The target is a STAS/SEC14 domain-containing protein from Halobacteria.

Target sequence: MSTRTTQTESVDGVPVECTAHDAFRVWDLRAWGGDVETLTAINEAWLDHHDEPGVVGTISVFPTDVIVDGELQSFISEGWNEAGEAAGLQYLAIVGSGLASRAVKQQMTVPDLTVEVFREVEPAVEWLDEQTA

Starting binder sequence: SELTPPERYYPPALPRFHASVRRALEAREEARRSGSPEARREARRAKRRALFRGEMSLIGARPARRPAGEAREIRRLVALVE

The two are predicted to dock like this:
């Protein structure tokens, strides 16, 4: 049993919480307002956290009050494909309701990446604990 | 304005990309000069950031949205960082 550590990064004035687990990180994007320049900066910060040995997975928590239309879905998936490929990401859990999360999952093309969609964070954590055990 | 509309798809700003290239080249030179593990790690991080922002700039620089010369310059700088 390990202690989970949460750190908050200020990205263009947006507080982004990152919670560390042994083999994965939880990125809480619920304060993100949908601005693509800020998301790009968030993805850059994400890359720095995936420089640690043994970190192979990510949980991304979608904001509930941002309309994620087709253009934004494409921007999100393209950025996550570039970052995930650069870091060699193996597991991605997308936490969110609605069609946007499934649409982003369908657009993920990182080699050997396993992607699943969840409505809540706790099941996603359980899933990643299982995959990385 | 204070917020970018969520329905708009925009490339990252070029000044931030140019700055990231500069930092990557500087970090590469420092790693070569010092040889320290920390300098080498910083060079890898700076390179990764510049490559990522370059790719995002190319995604947003589709021909309908940016002049072809801009995309060529982005590709040139990406190659320089690699």
């Amino acid at each position: 049993m390990s202690t989970r550590t949460t750190q908050t990064e200020s990205v263009d004035g947006v507080p982004v919480e990152c919670t560390a687990h042994d083999a994965f990180r939880v990125w809480d994007l619920r304060a993100w307002g949908g601005d693509v320049e800020t998301l790009t900066a968030i993805n850059e910060a994400w890359l720095d956290h995936h420089d640690e040995p043994g970190v192979v997975g990510t949980i991304s928590v979608f904001p509930t009050d941002v309309i994620v239309d087709g253009e934004l879905q494409s921007f999100i998936s393209e950025g996550w494909n570039e970052a995930g490929e650069a870091a060699g990401l193996q597991y991605l859990a997308i936490v969110g309701s609605g069609l946007a999360s499934r649409a982003v999952k369908q657009q993920m093309t990182v080699p050997d990446l396993t992607v699943e969609v969840f409505r809540e964070v706790e099941p996603a954590v359980e899933w990643l604990d299982e995959q990385t055990a | 304005s204070e917020l970018t509309p969520p329905e708009r798809y925009y490339p990252p700003a070029l000044p931030r990309f140019h700055a990231s290239v500069r930092r990557a080249l500087e970090a590469r030179e420092e790693a070569r000069r010092s040889g320290s593990p920390e300098a080498r790690r910083e060079a890898r991080r700076a390179k990764r950031r510049a490559l990522f922002r370059g790719e995002m700039s190319l995604i947003g620089a589709r021909p309908a949205r940016r002049p072809a010369g801009e995309a060529r310059e982005i590709r040139r700088l990406v190659a320089l960082v690699e």

All structures and contacts were computed rather than measured, and each ranking reflects how favorably a structure prediction model judged that variant's interface.

## Candidate 1

The binder received aspartate in place of Glu7 in helix 1 and methionine in place of Phe52 in helix 2. The starting design, the first incumbent, had no reliable placement on the target, so neither original residue had assignable contacts. The candidate ranked worse. Its position was also uncertain, leaving no structural explanation.

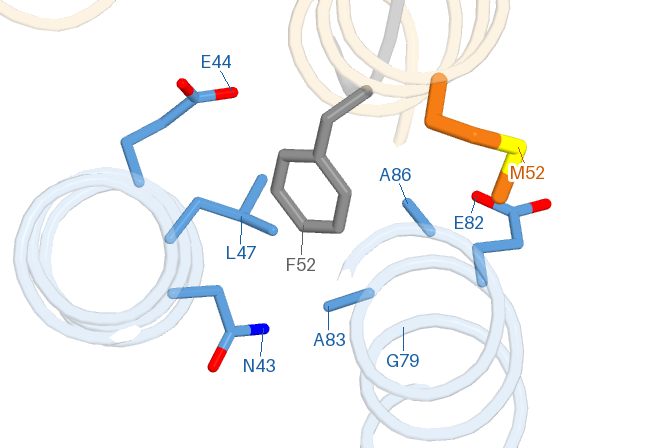
Methionine in place of binder Phe52, with the old side chain gray, the new one orange and target residues including Asn43, Glu44, Leu47 and Glu82 blue. These views use one predicted model apiece and draw its polar contacts as dashes; a bond that most other predictions lack is treated as absent in the text.

## Candidate 2

Helix 2 took alanine in place of Arg45 and tryptophan in place of Glu55, neither of which had known partners. Removing these opposite charges gave a worse ranking. The binder still lacked a dependable pose, and no contact accounted for the decline.

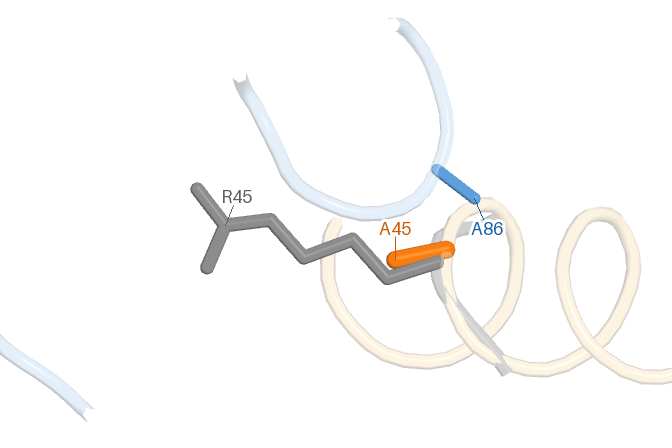
Alanine in place of binder Arg45 near target Ala86, with the old binder overlaid on the new pose.

## Candidate 3

Glutamate in place of Arg53 reversed a charge in helix 2, while valine in place of Ile59 shortened a nearby hydrophobic side chain. The original contacts were unknown. The pair ranked below the incumbent, and with no settled pose the cause remained unclear.

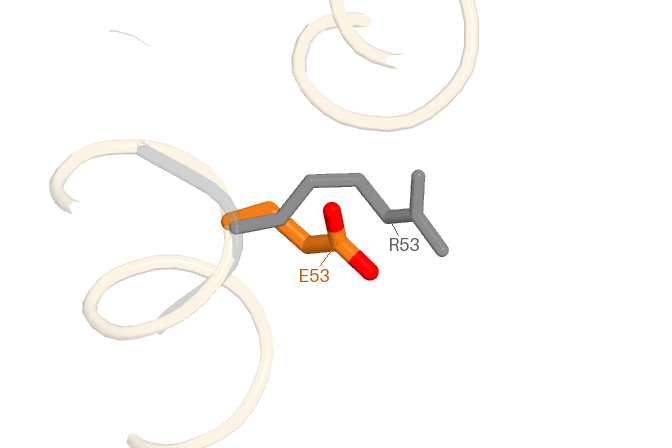
Glutamate in place of binder Arg53, with the old binder overlaid on the new pose and no target residue close enough to draw.

## Candidate 4

This candidate carried histidine in place of Ala13 in helix 1 and phenylalanine in place of Arg62 in helix 2, again at positions without established contacts. It ranked worse. The added rings brought no convincing placement, and the starting design remained the incumbent.

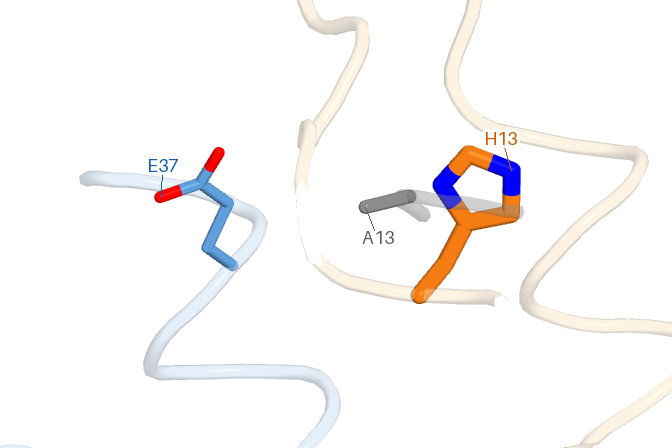
Histidine in place of binder Ala13, shown with target Glu37.

## Candidate 5

The changes were arginine in place of Pro63 in helix 2 and aspartate in place of Glu70 in helix 3. Neither old residue had an identifiable partner. The candidate ranked far better and became the incumbent.

The binder now had a well-defined pose, in which Arg63 formed a salt bridge with target Glu78 and Asp70 made no consistent target contact. Arginine plausibly suited this acidic patch, and removing proline may have relaxed the local backbone, although neither change was tested alone.

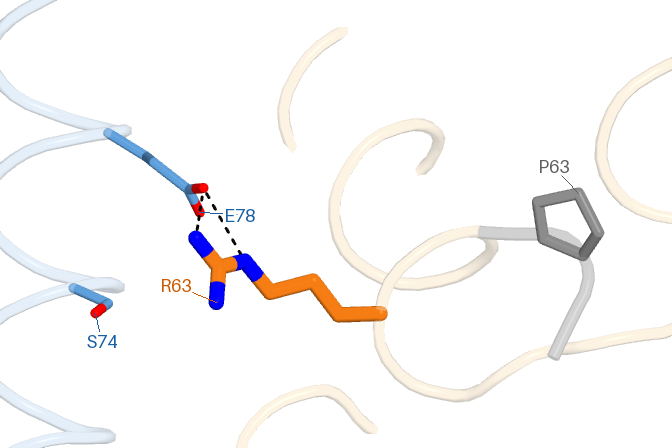
Arginine in place of binder Pro63 near target Ser74 and Glu78, with the old binder overlaid on the new pose.

## Candidate 6

Helix 2 received histidine in place of Arg48, which had formed a salt bridge with target Asp51, and glutamate in place of Ile59, which had rested against target Glu78. The ranking was far worse, and the binder could no longer be placed reliably. Histidine is shorter than arginine and mostly neutral, so it probably could not maintain the bridge. Glutamate at 59 would also have faced a like charge. Either could have contributed.

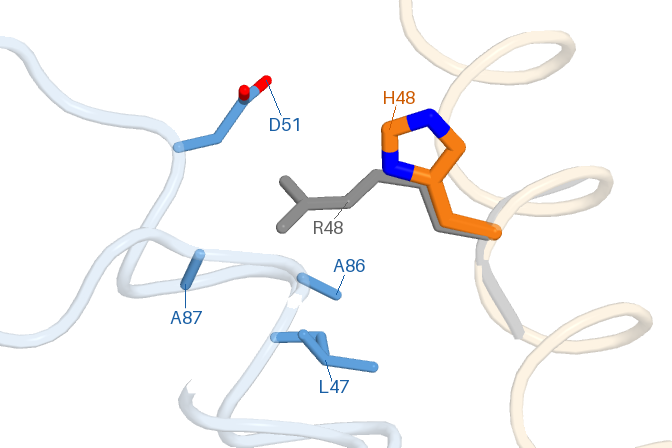
Histidine in place of binder Arg48 near target Leu47 and Asp51, with the variant overlaid on the earlier pose.

## Candidate 7

Glutamate in place of Tyr9 was combined with leucine in place of Arg45. Tyr9, in helix 1, had hydrogen-bonded to target Asp69 and lain against target Glu71 and Leu72, whereas Arg45 had only grazed target Asp48. This combination ranked far below the incumbent and had no trustworthy pose. Exchanging a hydrogen-bonding ring for a negative charge beside acidic residues was the likelier cause, though the leucine could not be excluded.

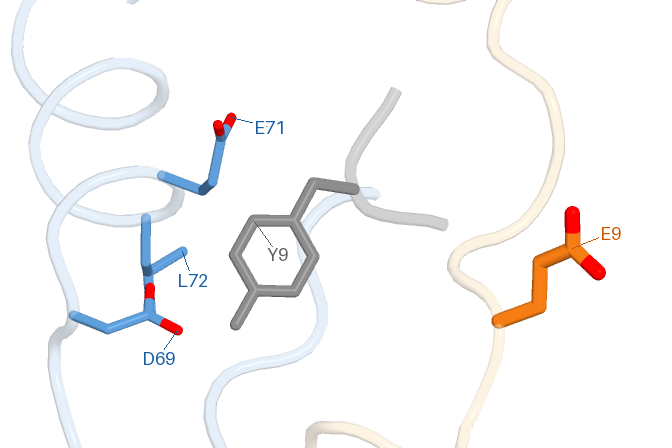
Glutamate in place of binder Tyr9 near target Asp69, Glu71 and Leu72, with the variant overlaid on the earlier pose.

## Candidate 8

Helix 1 took tryptophan in place of Tyr9 and serine in place of Tyr10. Tyr9 had engaged target Asp69, Glu71 and Leu72, while Tyr10 had leaned on target Phe75 and hydrogen-bonded to its backbone. The candidate ranked far worse, and its placement became uncertain. Tryptophan is bulkier and lacks tyrosine's hydroxyl, while serine has a hydroxyl but little reach, so the pair may have disrupted both packing and hydrogen bonding.

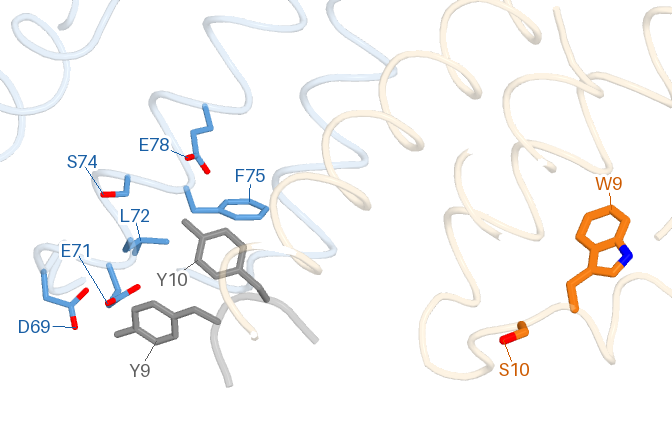
Tryptophan and serine in place of binder Tyr9 and Tyr10 near target Asp69, Glu71, Leu72 and Phe75, overlaid on the earlier pose.

## Candidate 9

Proline in place of Arg49 accompanied leucine in place of Phe52. Arg49 had touched target Glu44 and formed a salt bridge with target Asp48. Phe52 had nestled among target Asn43, Glu44, Leu47, Glu82 and Ala83. A far worse ranking followed, with no dependable pose. Proline removed a positive charge and probably distorted helix 2, while leucine may have filled the phenylalanine's site poorly.

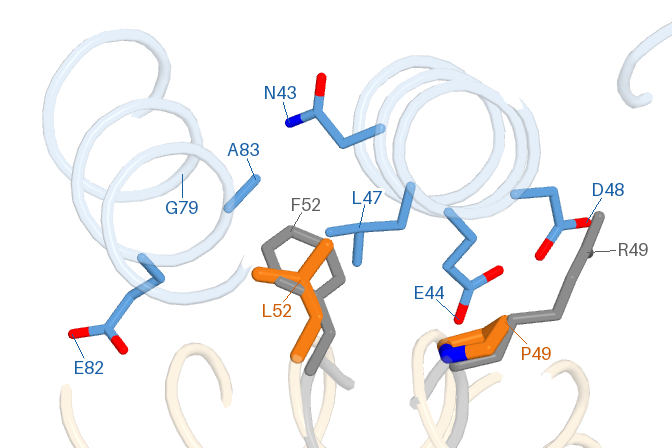
Leucine and proline in place of binder Phe52 and Arg49 near target Glu44, Leu47, Asp48 and Glu82, overlaid on the earlier pose.

## Candidate 10

The binder received tryptophan in place of Pro12, a helix 1 residue without a persistent target contact, and lysine in place of Arg45, which had brushed target Asp48. Ranking far better, this candidate became the incumbent.

Trp12 lay against target Glu37 and Thr40, and Lys45 against target Asp51. The pose also shifted. Binder Thr4 gained packing with target Val36 and Glu37 and a hydrogen bond to the latter, while binder Tyr9 left target Asp69, Glu71 and Leu72. The broad indole ring may have anchored helix 1 on a new patch, but its contribution was not separated from the lysine's.

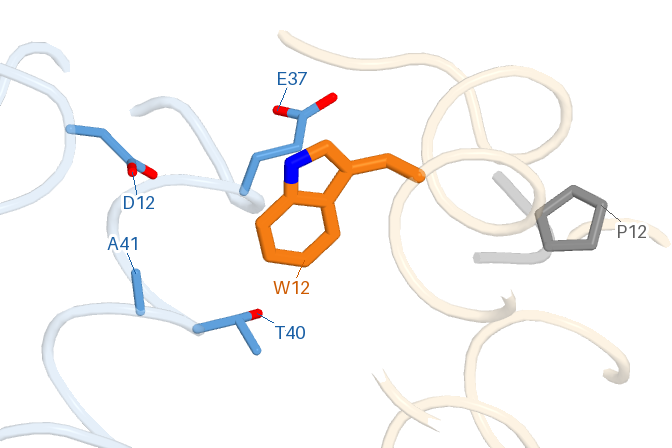
Tryptophan in place of binder Pro12 near target Glu37, Thr40 and Ala41, with the old binder overlaid on the new pose.

## Candidate 11

Aspartate in place of Pro11 in helix 1 was paired with arginine in place of Lys47 in helix 2. Neither original residue had touched the target consistently. The candidate ranked better, and both changes were carried forward. The new side chains also made no lasting target contact, and binder Thr4 lost its hold on target Val36 and Glu37. The contacts therefore did not explain the gain, which may have arisen from the binder's own conformation.

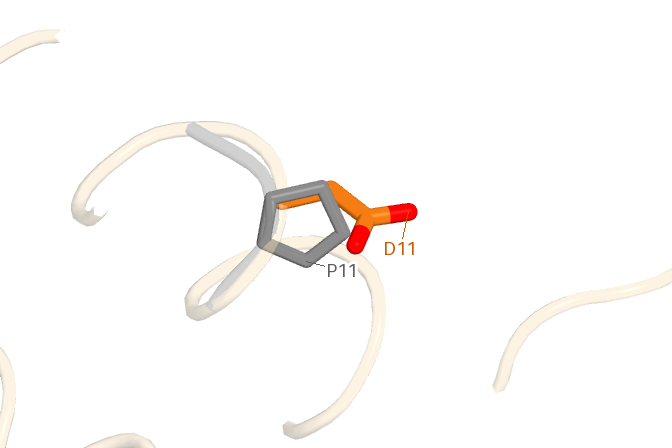
Aspartate in place of binder Pro11, with no target residue close enough to draw.

## Candidate 12

The changes were tyrosine in place of Phe52 and glutamate in place of Arg53. Phe52 had sat among target Asn43, Glu44, Leu47, Glu82 and Ala83, and Arg53 had both packed against target Glu44 and formed a salt bridge with it. The result ranked worse than the incumbent.

Tyr52 kept the ring's packing partners and added a hydrogen bond to target Asn43. Glu53 still touched target Glu44, but now brought a like charge close to it. Repulsion replacing attraction was the more likely cause, although the tyrosine was not assessed alone.

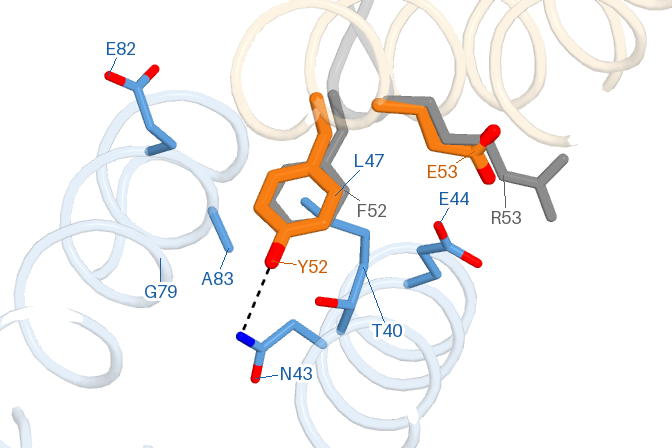
Tyrosine and glutamate in place of binder Phe52 and Arg53, with target residues including Asn43, Glu44, Leu47 and Glu82.

## Candidate 13

Helix 2 took phenylalanine in place of Arg49 and isoleucine in place of Phe52. The arginine had paired with target Asp48, and the original ring had occupied the site around target Leu47 and Ala83. The candidate ranked far worse and could not be positioned with confidence. A ring at 49 could not supply the salt bridge, and branched isoleucine was probably a poor substitute for a flat ring at 52.

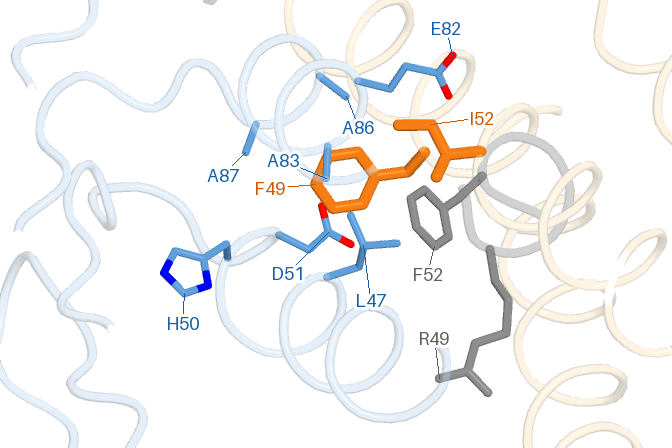
Isoleucine and phenylalanine in place of binder Phe52 and Arg49, with target residues including Leu47, Asp51, Glu82 and Ala83.

## Candidate 14

Methionine in place of Lys45 came with glutamine in place of Phe52. By this stage Lys45 had no regular target partner, while Phe52 retained its packing around target Leu47 and Ala83. The ranking fell far below the incumbent's, and the pose became unreliable. Putting a flexible polar amide in the ring's site seemed the main liability, though losing a positive charge near an acidic surface may also have mattered.

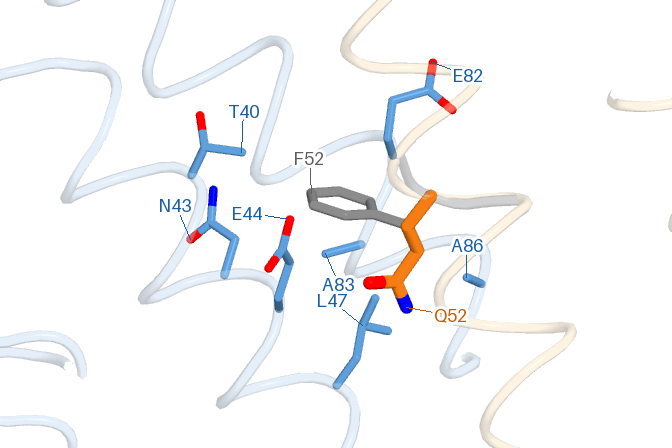
Glutamine in place of binder Phe52 near target Asn43, Glu44, Leu47 and Ala83, with the variant overlaid on the earlier pose.

## Candidate 15

This candidate had histidine in place of Arg49, the partner of target Asp48, and valine in place of Phe52, which had spanned target Asn43, Glu44, Leu47, Glu82 and Ala83. It ranked far worse, without a settled placement. Valine probably left the site underfilled, and histidine offered less charge and reach than arginine. Because Arg49 was only ever changed alongside Phe52, its own importance remained uncertain.

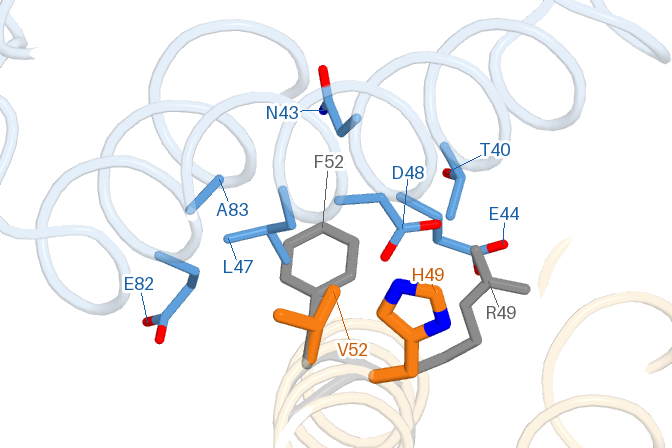
Valine and histidine in place of binder Phe52 and Arg49 near target Glu44, Leu47, Asp48 and Ala83, overlaid on the earlier pose.

## Candidate 16

The binder received leucine in place of His18 in helix 1 and methionine in place of Arg53. His18 had made no sustained target contact, whereas Arg53 had lain against target Glu44 and formed a salt bridge with it. The candidate ranked about level with the incumbent and was not carried forward.

Leu18 found no regular partner, and Met53 packed against target Thr40 and Glu44. Elsewhere, binder Arg16 gained packing with target Glu44, binder Arg49 formed a salt bridge with that same residue, and binder Arg44 formed one with target Asp51. These contacts may have offset the lost bridge, suggesting that position 53 tolerated a neutral side chain more readily than an acidic one.

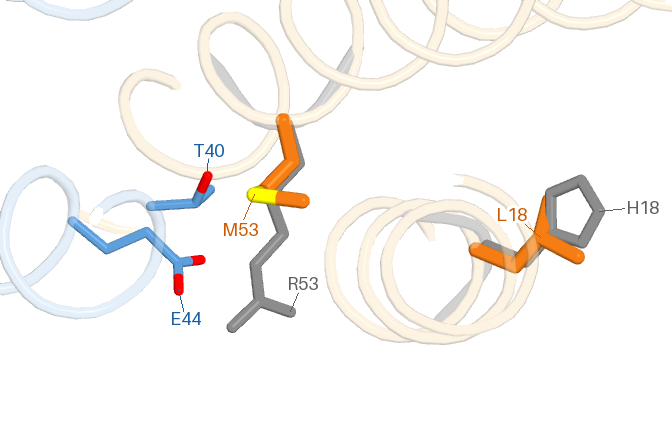
Methionine and leucine in place of binder Arg53 and His18, shown with target Thr40 and Glu44.

## Candidate 17

Helix 2 took arginine in place of Glu55 and leucine in place of Met56. Glu55 had pressed against target Glu82 despite their like charges, and Met56 had reached target Thr40, Phe75 and Gly79. The pair ranked far worse, and no reliable pose remained. Charge alone would have favored the arginine, so branched leucine may have fitted poorly where flexible methionine had lain. Alternatively, Glu55 may have helped maintain the binder's structure.

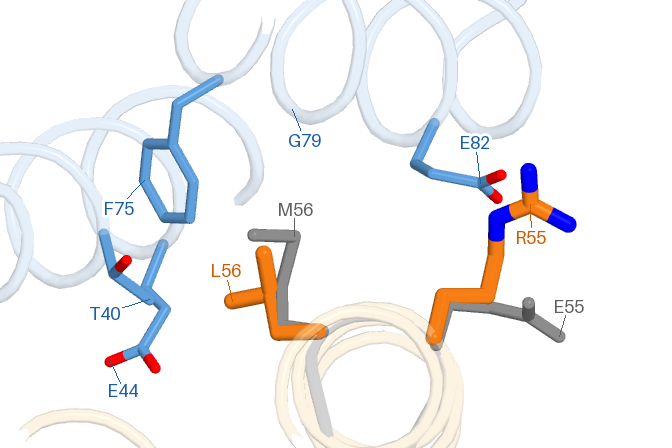
Leucine and arginine in place of binder Met56 and Glu55 near target Thr40, Phe75, Gly79 and Glu82, overlaid on the earlier pose.

## The final design and the target's preferences

Candidate 11 was the best overall, ranking far better than the start with a confidently predicted interface. It carried the binder changes Asp11, Trp12, Lys45, Arg47, Arg63 and Asp70.

Final binder sequence: SELTPPERYYDWALPRFHASVRRALEAREEARRSGSPEARREARKARRRALFRGEMSLIGARRARRPAGDAREIRRLVALVE

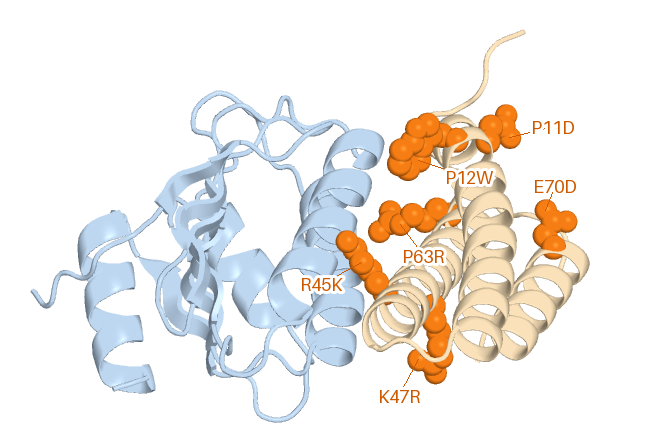
The final complex, with the target pale blue, the binder pale orange and side chains differing from the start as orange spheres.

The predictions favored aromatic and flexible hydrophobic side chains laid against the target's helices. Binder Phe52 occupied the site around target Leu47 and Ala83, and among its replacements only tyrosine came with a defined pose. Binder Met56 reached target Thr40, Phe75 and Gly79, and binder Ile59 rested on target Glu78. From helix 1, Tyr9 and Trp12 covered target Glu37 and Thr40, with Tyr9 also touching target Val36 and Phe75 and hydrogen-bonding to Thr40.

Around this core, the predictions favored long, positive side chains facing the target's acids. Binder Arg16 and Arg53 paired with target Glu44, Arg48 with target Asp51, Arg49 with target Asp48, and Arg62 with target Glu78. Binder Arg63 now packed against target Phe75.

Since all changes came in pairs, the cautions were inferences. The predictions argued against nonaromatic residues at binder position 52, acids at 9, 53 or 59, proline at 49, and giving up the arginines at 48 and 49. They also favored keeping Glu55 and Met56 together, even though Glu55 faced a like charge on the target.